An arginine on a β-strand, close to a loop phenylalanine, offered both a charge and a long hydrocarbon flank on an otherwise largely aromatic patch. It belonged to the target, a fungal-type protein kinase domain-containing protein from Hypocreomycetidae, and the binder was a nanobody. All structures and outcomes here were computed, so the effects on binding, however plausible, remain unmeasured predictions.

Target sequence: MHSLASTRPHIISVVTTTLLQKLYRDAAQDIEYQSSTFWQVWLQRAFHEDEYMVSCESSPDDSRRRVDAVVKRYDEPNDILSAMLWIEFKHPTGNVKQVEAQALDVAGRYIRTNSLQFVYVMTTVGVSFRVWTVRAFDQLSDQLSDQLSLIPFNGGPADAARSQYIDANSPGAEALTRFVGTVKNFPPLRITPVIPSQAFP

Starting nanobody: QVQLVESGGGLVQPGGSLRLSCAASGSVAKMSLVGWYRQAPGEQRESVASMYFDGFTTYADSVKGRFTISRDNAKNTVALQMNSLKPEDTAVYYCHAILFGRGRFTHYWGQGTQVTVSS

Predicted starting complex, target first:
Amino acid sequence: MHSLASTRPHIISVVTTTLLQKLYRDAAQDIEYQSSTFWQVWLQRAFHEDEYMVSCESSPDDSRRRVDAVVKRYDEPNDILSAMLWIEFKHPTGNVKQVEAQALDVAGRYIRTNSLQFVYVMTTVGVSFRVWTVRAFDQLSDQLSDQLSLIPFNGGPADAARSQYIDANSPGAEALTRFVGTVKNFPPLRITPVIPSQAFP
Amino acid sequence: QVQLVESGGGLVQPGGSLRLSCAASGSVAKMSLVGWYRQAPGEQRESVASMYFDGFTTYADSVKGRFTISRDNAKNTVALQMNSLKPEDTAVYYCHAILFGRGRFTHYWGQGTQVTVSS
């Protein structure tokens, strides 16, 4: 492949290579085709830097709960892999309320286990996506929340609605490119950052 | 390598207002978290207000409704508007920022500015 400059310069999407175009078409045209293959290849490309790892069937805690995919970053100073983005895939005809509930469950388990202020979440139905954050704090009370919720990264209603999902081969998919940049630049923080006592005069 | 410099502290009567400003030598837009802490004599330092990179804010219960954190990414400043001030708000106020870069989180602190609320 010599160039990503295609014959379609007016369509801004995340389906940018001939391989991704093939995987997108297969997933979009055949209801029985696993769209997860498209998304897994896409995620590997989006997080190609040596510090990132895309893994499948990872647990957010010590239980038997498994997520469809997770993006981890190598935290070299501490020699650990830290999860940043949790992903649940769903069949094109799948229930958006179910995939969102599954993703929220995984994010909540991970937040609790690691004392994080938030994590990133992505949900897909077929070749369409939504991206979210899940926060430990209640905005109104400024306290740890007993009930977590998915907060849309790009705004819009938090209600589970298929109409809010963005097709990967659409202009709206630039939101996913911006989301990836945010995940890389703003890794999740711990709820109580360690502040050395000697840092104050 | 980021420097934070507070200004706007001073003496004010109860019920008055004061606006603290923090000038950063680096890009405020790239900070994971910016915020304000305070420490009164003989007490532990406490978080007053924080703002995350995406604009999400948190406040200590004692200041909710009276204090507002804001930022100006163009001027690389963080501000704390303090209204309805009480004697209990008397403290040294510190600007705080957290930057993620080169695989780690780095904390930066200002030198502090005194706020005294006294009749």

Residues are numbered sequentially along each chain, not by an antibody scheme. The arginine, target Arg135, formed a salt bridge with Asp54 in the binder's CDR2 loop. Each round changed the working design, initially this nanobody, and was compared with it.

The first round made Phe100→Leu in CDR3, where the ring had rested against target Arg73 and Pro187. The variant ranked far worse and could not be placed reliably on the target. Leucine is hydrophobic but lacks the flat face with which a ring meets arginine and proline, and that face probably mattered.

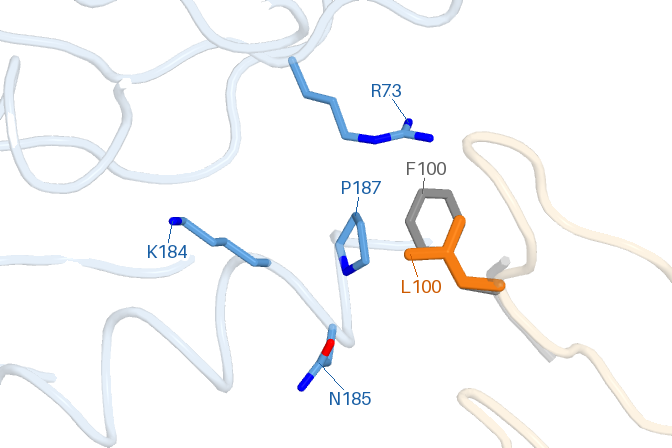
Phe100→Leu near target Arg73 and Pro187, with the old side chain gray, the new one orange and target residues blue. Each close-up shows one of several predicted models, with close polar atoms joined by dashes; the text counts only contacts that most of the models share.

Gly103→Ile filled out a CDR3 position that had only grazed target Arg73, Asp75 and Pro77. It ranked worse. The isoleucine did reach Pro77, but a β-branched, nonpolar residue may have suited neither the loop's shape nor its charged surroundings.

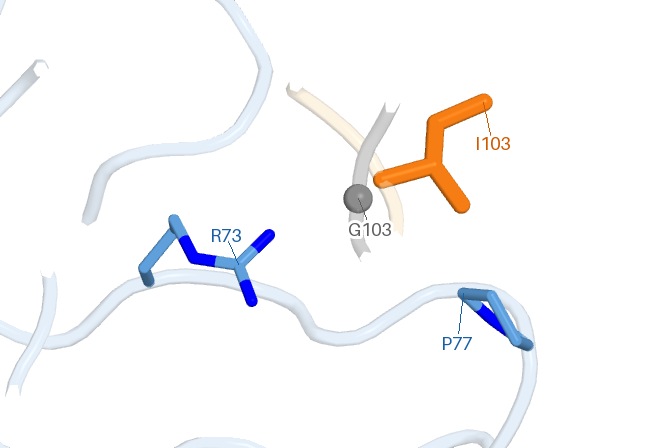
Gly103→Ile near target Arg73 and Pro77.

Phe53→Tyr + Tyr59→Leu altered CDR2. Phe53 had sat among target Phe118, Tyr120, Thr182 and Phe186, while the backbone of Tyr59 hydrogen-bonded to target Asp142. Together they ranked far worse. The binder shifted, Tyr53 hydrogen-bonded to Tyr120, and Leu59 scarcely reached Asp142. The hydroxyl may have crowded an aromatic pocket, though either change could have been responsible.

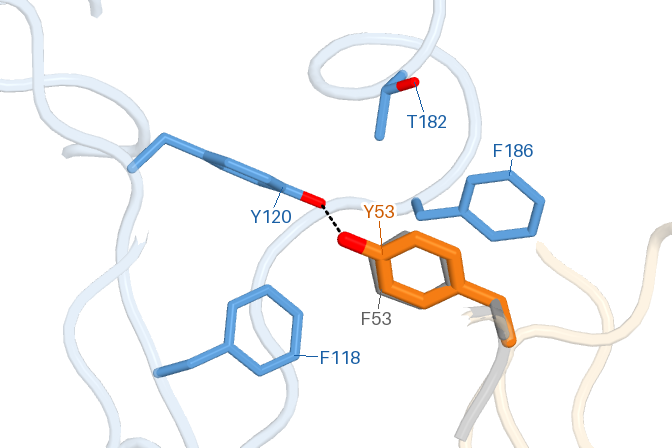
Phe53→Tyr among target Phe118, Tyr120, Thr182 and Phe186.

Next came Ile98→Glu, at a CDR3 residue in light contact with target Leu189. This ranked far worse. Both Glu98 and binder Leu33 now pressed against Leu189, but holding a carboxylate beside a hydrophobic side chain probably cost more than the closer fit returned.

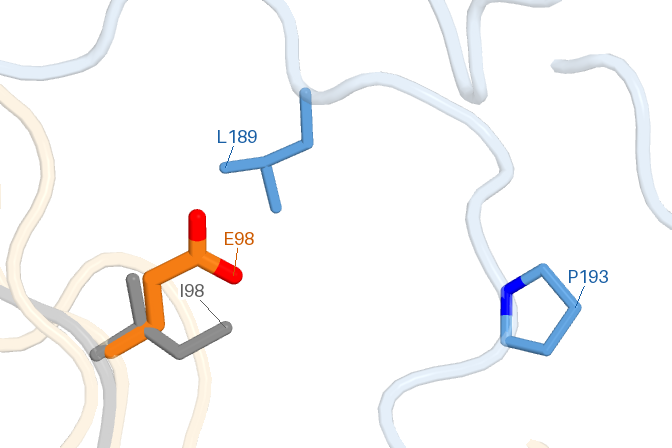
Ile98→Glu near target Leu189 and Pro193.

Phe105→Tyr added a hydroxyl to a CDR3 ring lying on target Pro187 and Leu189. The result ranked worse, although the tyrosine kept those contacts and hydrogen-bonded to the backbone at Pro187 and Pro188. The new bonds may not have repaid the cost of stripping water from the hydroxyl.

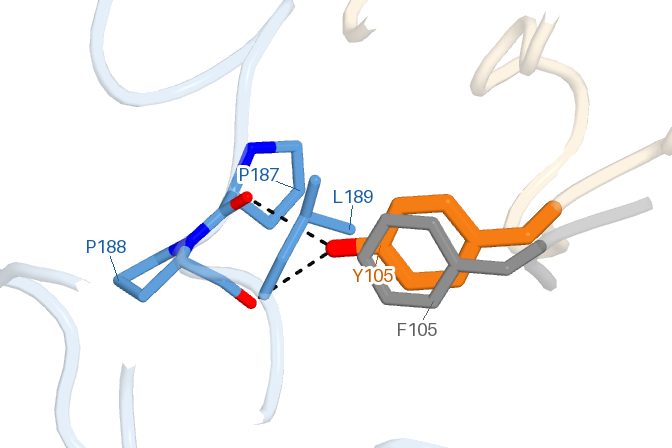
Phe105→Tyr beside target Pro187, Pro188 and Leu189.

Phe100→Trp enlarged the ring facing target Arg73 and Pro187, and the design ranked about the same. Tryptophan kept both partners. In the binder's framework, Lys64 gained a hydrogen bond to the target's Gln139 backbone, while Tyr94 left target Phe200. An aromatic face seemed sufficient, with no reward for extra size.

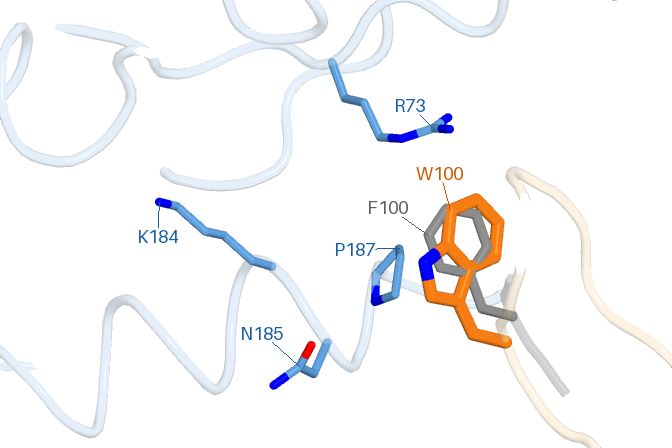
Phe100→Trp near target Arg73 and Pro187.

Tyr59→Asn + Phe105→Val replaced the residue whose backbone bonded to target Asp142 and the ring covering target Pro187 and Leu189. The pair ranked far worse, and no dependable binding mode emerged. Valine was plausibly too short to cover that patch, but its effect could not be separated from the asparagine's.

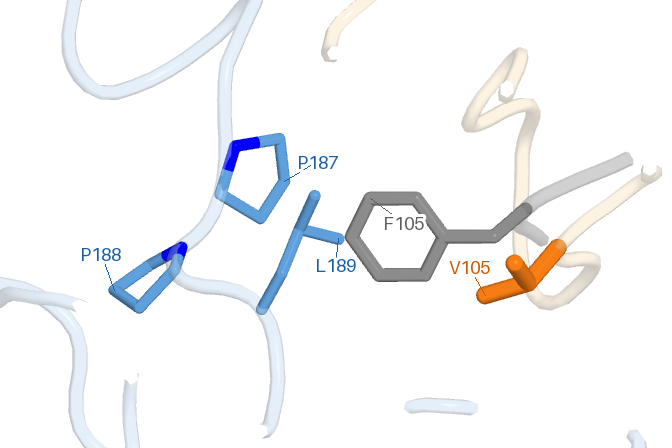
Phe105→Val beside target Pro187, Pro188 and Leu189.

Phe53→Leu exchanged the ring among target Phe118, Tyr120, Thr182 and Phe186 for a smaller aliphatic group. It ranked far worse, leaving the binder's position uncertain. Coming from a single change, this suggested that the pocket needed the size and flatness of phenylalanine.

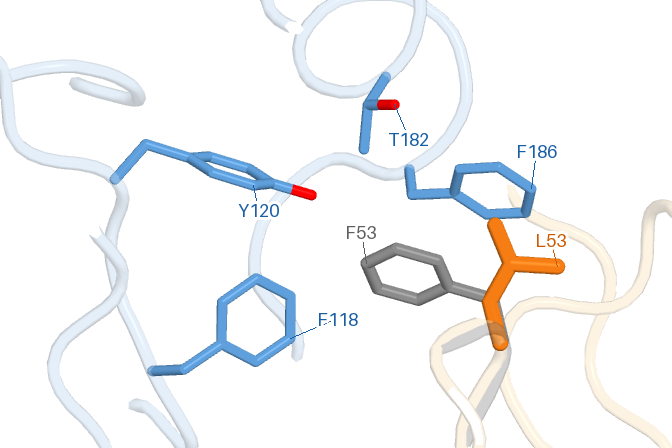
Phe53→Leu, overlaid on the earlier design's pose, among target Phe118, Tyr120, Thr182 and Phe186.

Phe100→Tyr put a hydroxyl on the ring against target Arg73 and Pro187. It ranked better and became the working design. The tyrosine kept the same partners, binder Arg104 settled against target Pro77, and framework Arg45 left target Phe200. These contacts did not clearly explain the gain, though a polar tip may have suited the charged neighborhood.

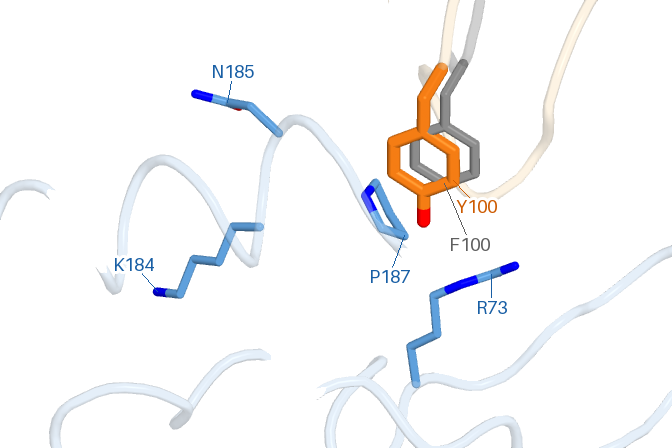
Phe100→Tyr near target Arg73 and Pro187.

The tenth round combined Tyr52→Ser + Phe105→Tyr. In CDR2, Tyr52 had hydrogen-bonded to target Gln117 and touched both it and Leu189; Phe105 had covered Pro187 and Leu189. The combination ranked worse. Ser52 bonded to target Arg135 instead, and Tyr105 again bonded to the target backbone but lost its packing against Pro187. Binder Ser32 reached Leu189, and Tyr100 bonded to target Arg73. Since Tyr105 had already fared poorly alone, the serine's effect remained unclear.

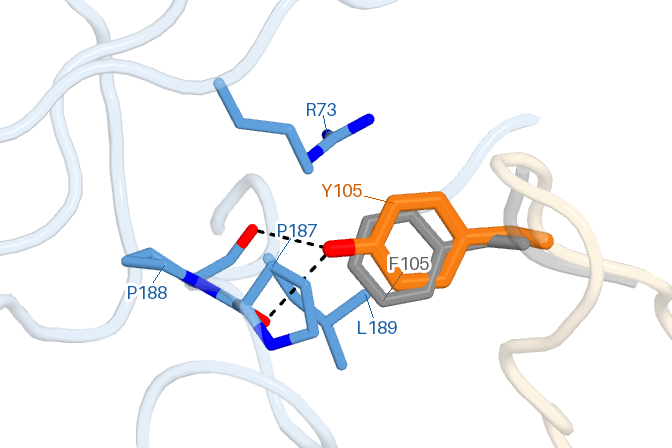
Phe105→Tyr near target Arg73, Pro187, Pro188 and Leu189.

Tyr52→Leu + Gly103→Tyr replaced the tyrosine beside target Gln117 and Leu189, along with the glycine skirting the target from Arg73 to Pro77. This variant ranked better, and both changes were carried forward. Leu52 leaned on target Phe118. Tyr103 hydrogen-bonded to target Asp50, made backbone-mediated bonds with Glu51 and Glu76, and lay against those glutamates and Tyr74. Binder Ser32 and Leu33 closed on Leu189, and Arg104 formed a salt bridge with Glu76. Either tighter hydrophobic packing or the new polar network could have supplied the gain.

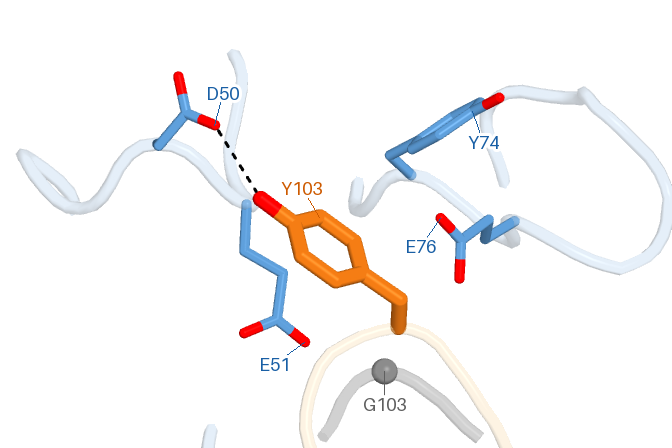
Gly103→Tyr among target Asp50, Glu51, Tyr74 and Glu76.

Met31→Ile + Thr58→Leu changed a CDR1 residue that brushed target Phe186 and a CDR2 residue that brushed target Asp142. The design ranked about the same. Ile31 stayed marginal, whereas Leu58 reached target Phe137 and binder Thr57 bonded to target Gln139. Meanwhile binder Ser32 lost Leu189 and Phe53 lost Phe118, so gains and losses may have cancelled.

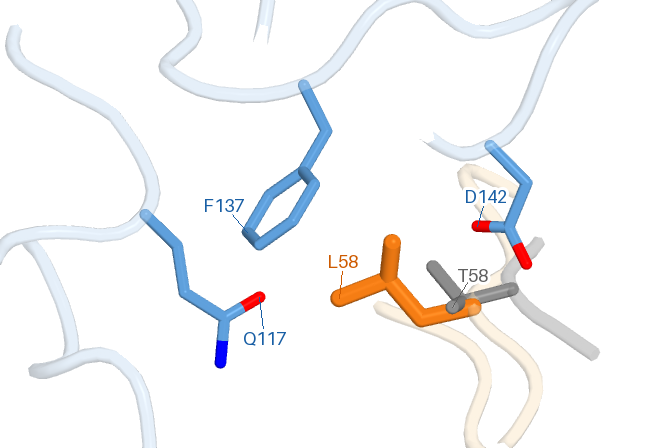
Thr58→Leu near target Gln117, Phe137 and Asp142.

Met31→Ile was then made alone, again at the fringe of target Phe186. It ranked worse. The isoleucine gained nothing and neighboring Ser32 lost target Leu189, perhaps because branching disturbed CDR1. By inference, Leu58 had offset this penalty in the previous round.

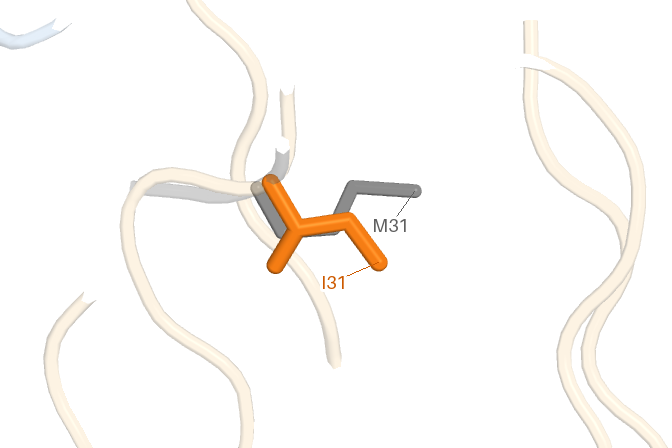
Met31→Ile, with no target residue close enough to be drawn.

Tyr103→Gly removed the side chain engaged with target Asp50, Glu51, Tyr74 and Glu76. The ranking hardly moved, even though glycine only skimmed that surface. The tyrosine's elaborate network apparently added little, which pointed to Leu52 as the main source of the earlier gain. Tyr103 stayed in the working design.

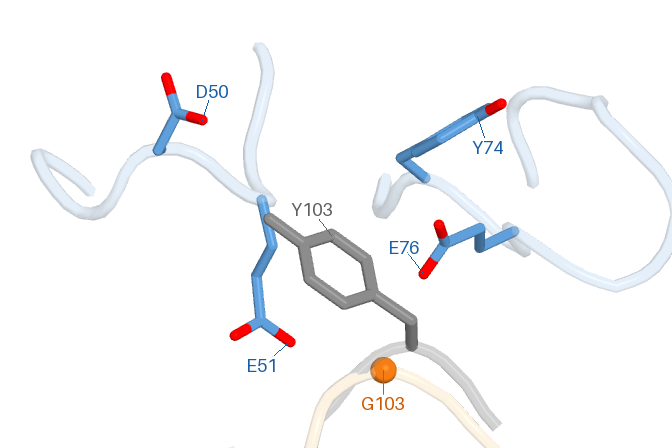
Tyr103→Gly near target Asp50, Glu51, Tyr74 and Glu76.

Phe56→Ser took away a CDR2 ring that had lain across target Arg135, Phe137, Asp138 and Gln139. This change ranked far worse. Serine hydrogen-bonded to Arg135, but distant contacts lapsed: binder Ser32 with Leu189, Tyr100 with Glu51, and Tyr103 with Tyr74. The ring had probably steadied the whole interface in a way that a small polar group could not.

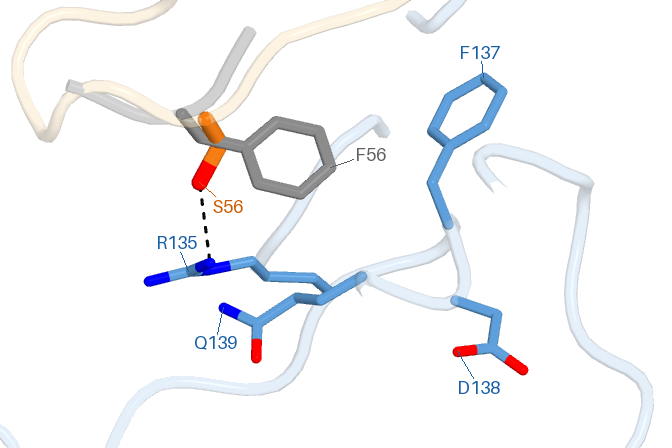
Phe56→Ser near target Arg135, Phe137, Asp138 and Gln139.

Thr58→Ser trimmed a methyl group from the residue just within reach of target Asp142. The variant ranked about level with the working design. Serine made no lasting contact, and binder Phe56 slipped from target Gln139. Threonine had presumably contributed little to begin with.

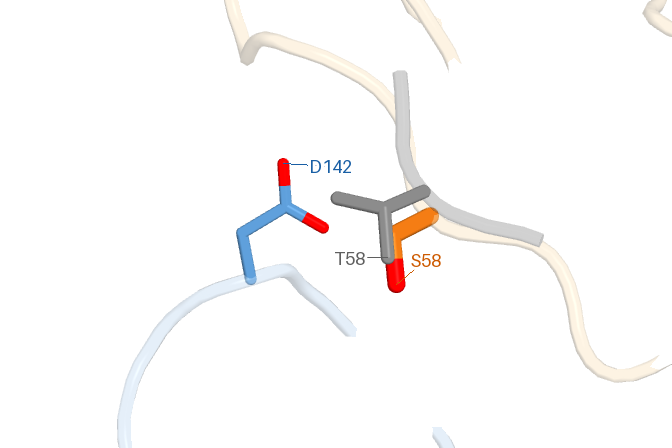
Thr58→Ser near target Asp142.

Met31→Phe + Phe53→Met swapped the residue at the edge of target Phe186 with the one nestled against Phe118, Thr182 and Phe186. The swap ranked far worse and yielded no trustworthy arrangement of the complex. Losing the ring at position 53 was a likely cause, given the result with leucine, although Phe31 may also have contributed.

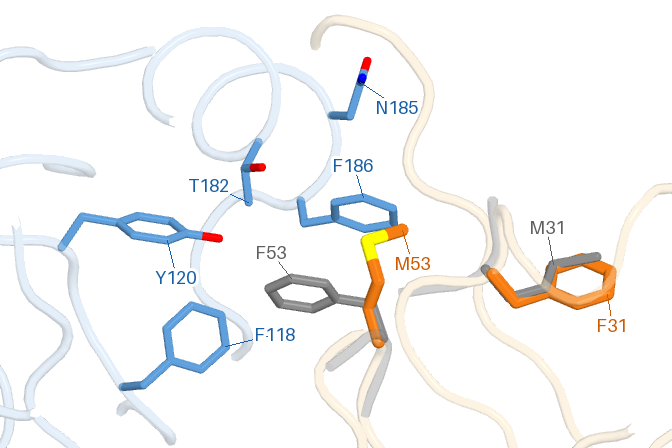
Phe53→Met + Met31→Phe, overlaid on the earlier design's pose, near target Phe118, Tyr120, Thr182 and Phe186.

Thr58→Leu + Gly101→Arg changed the threonine near target Asp142 and a CDR3 glycine with no regular partner. The pair ranked better and was kept. Leu58 lay against target Phe137 and Asp142, and framework Asp61 gained a hydrogen bond to target Gln143, while Arg101 found no stable contact. Added hydrophobic cover from leucine was the likelier explanation, but neither change was tested alone.

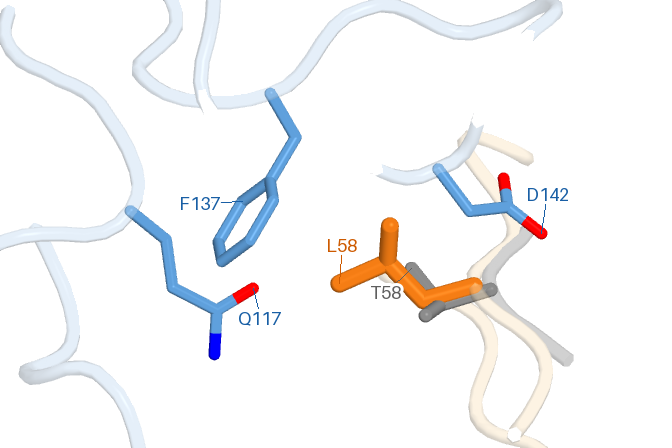
Thr58→Leu near target Gln117, Phe137 and Asp142.

That variant was the best overall, carrying Tyr52→Leu + Thr58→Leu + Phe100→Tyr + Gly101→Arg + Gly103→Tyr. It ranked far better than the starting nanobody, and its interface was predicted with confidence.

Final nanobody: QVQLVESGGGLVQPGGSLRLSCAASGSVAKMSLVGWYRQAPGEQRESVASMLFDGFTLYADSVKGRFTISRDNAKNTVALQMNSLKPEDTAVYYCHAILYRRYRFTHYWGQGTQVTVSS

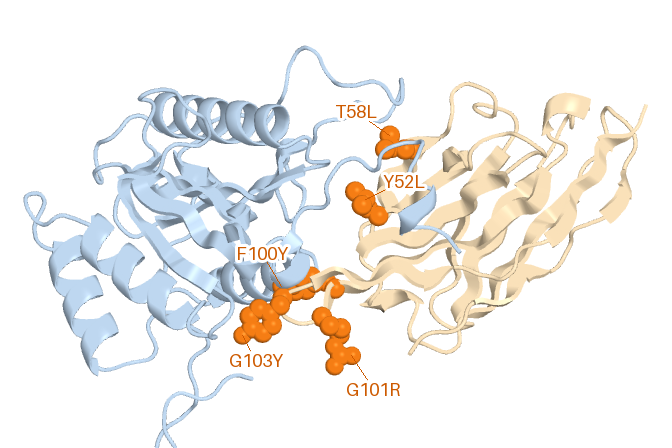
The whole final complex, with the target pale blue, the binder pale orange and side chains that differ from the start as orange spheres.

The predictions favored a binder built around aromatic rings. In CDR2 these were Phe53, in the target's Phe118, Thr182 and Phe186 pocket, and Phe56, across Arg135 and Phe137 beside the salt bridge from binder Asp54. In CDR3, position 100 needed a ring against target Arg73 and Pro187, preferably tyrosine, while position 105 did best with phenylalanine over Pro187 and Leu189. Leucines at binder positions 52 and 58 appeared to extend the hydrophobic cover to target Phe118 and Phe137. Position 103 accepted glycine or tyrosine, and Tyr59 seemed prudent to keep, although it was never changed alone.

The predictions disfavored smaller, nonaromatic replacements for the anchoring rings, a glutamate at position 98 beside target Leu189, and isoleucine at position 31 or 103. Extra hydrogen bonds were an unreliable guide: on this target, they did not make up for disturbing a well-placed hydrophobic side chain.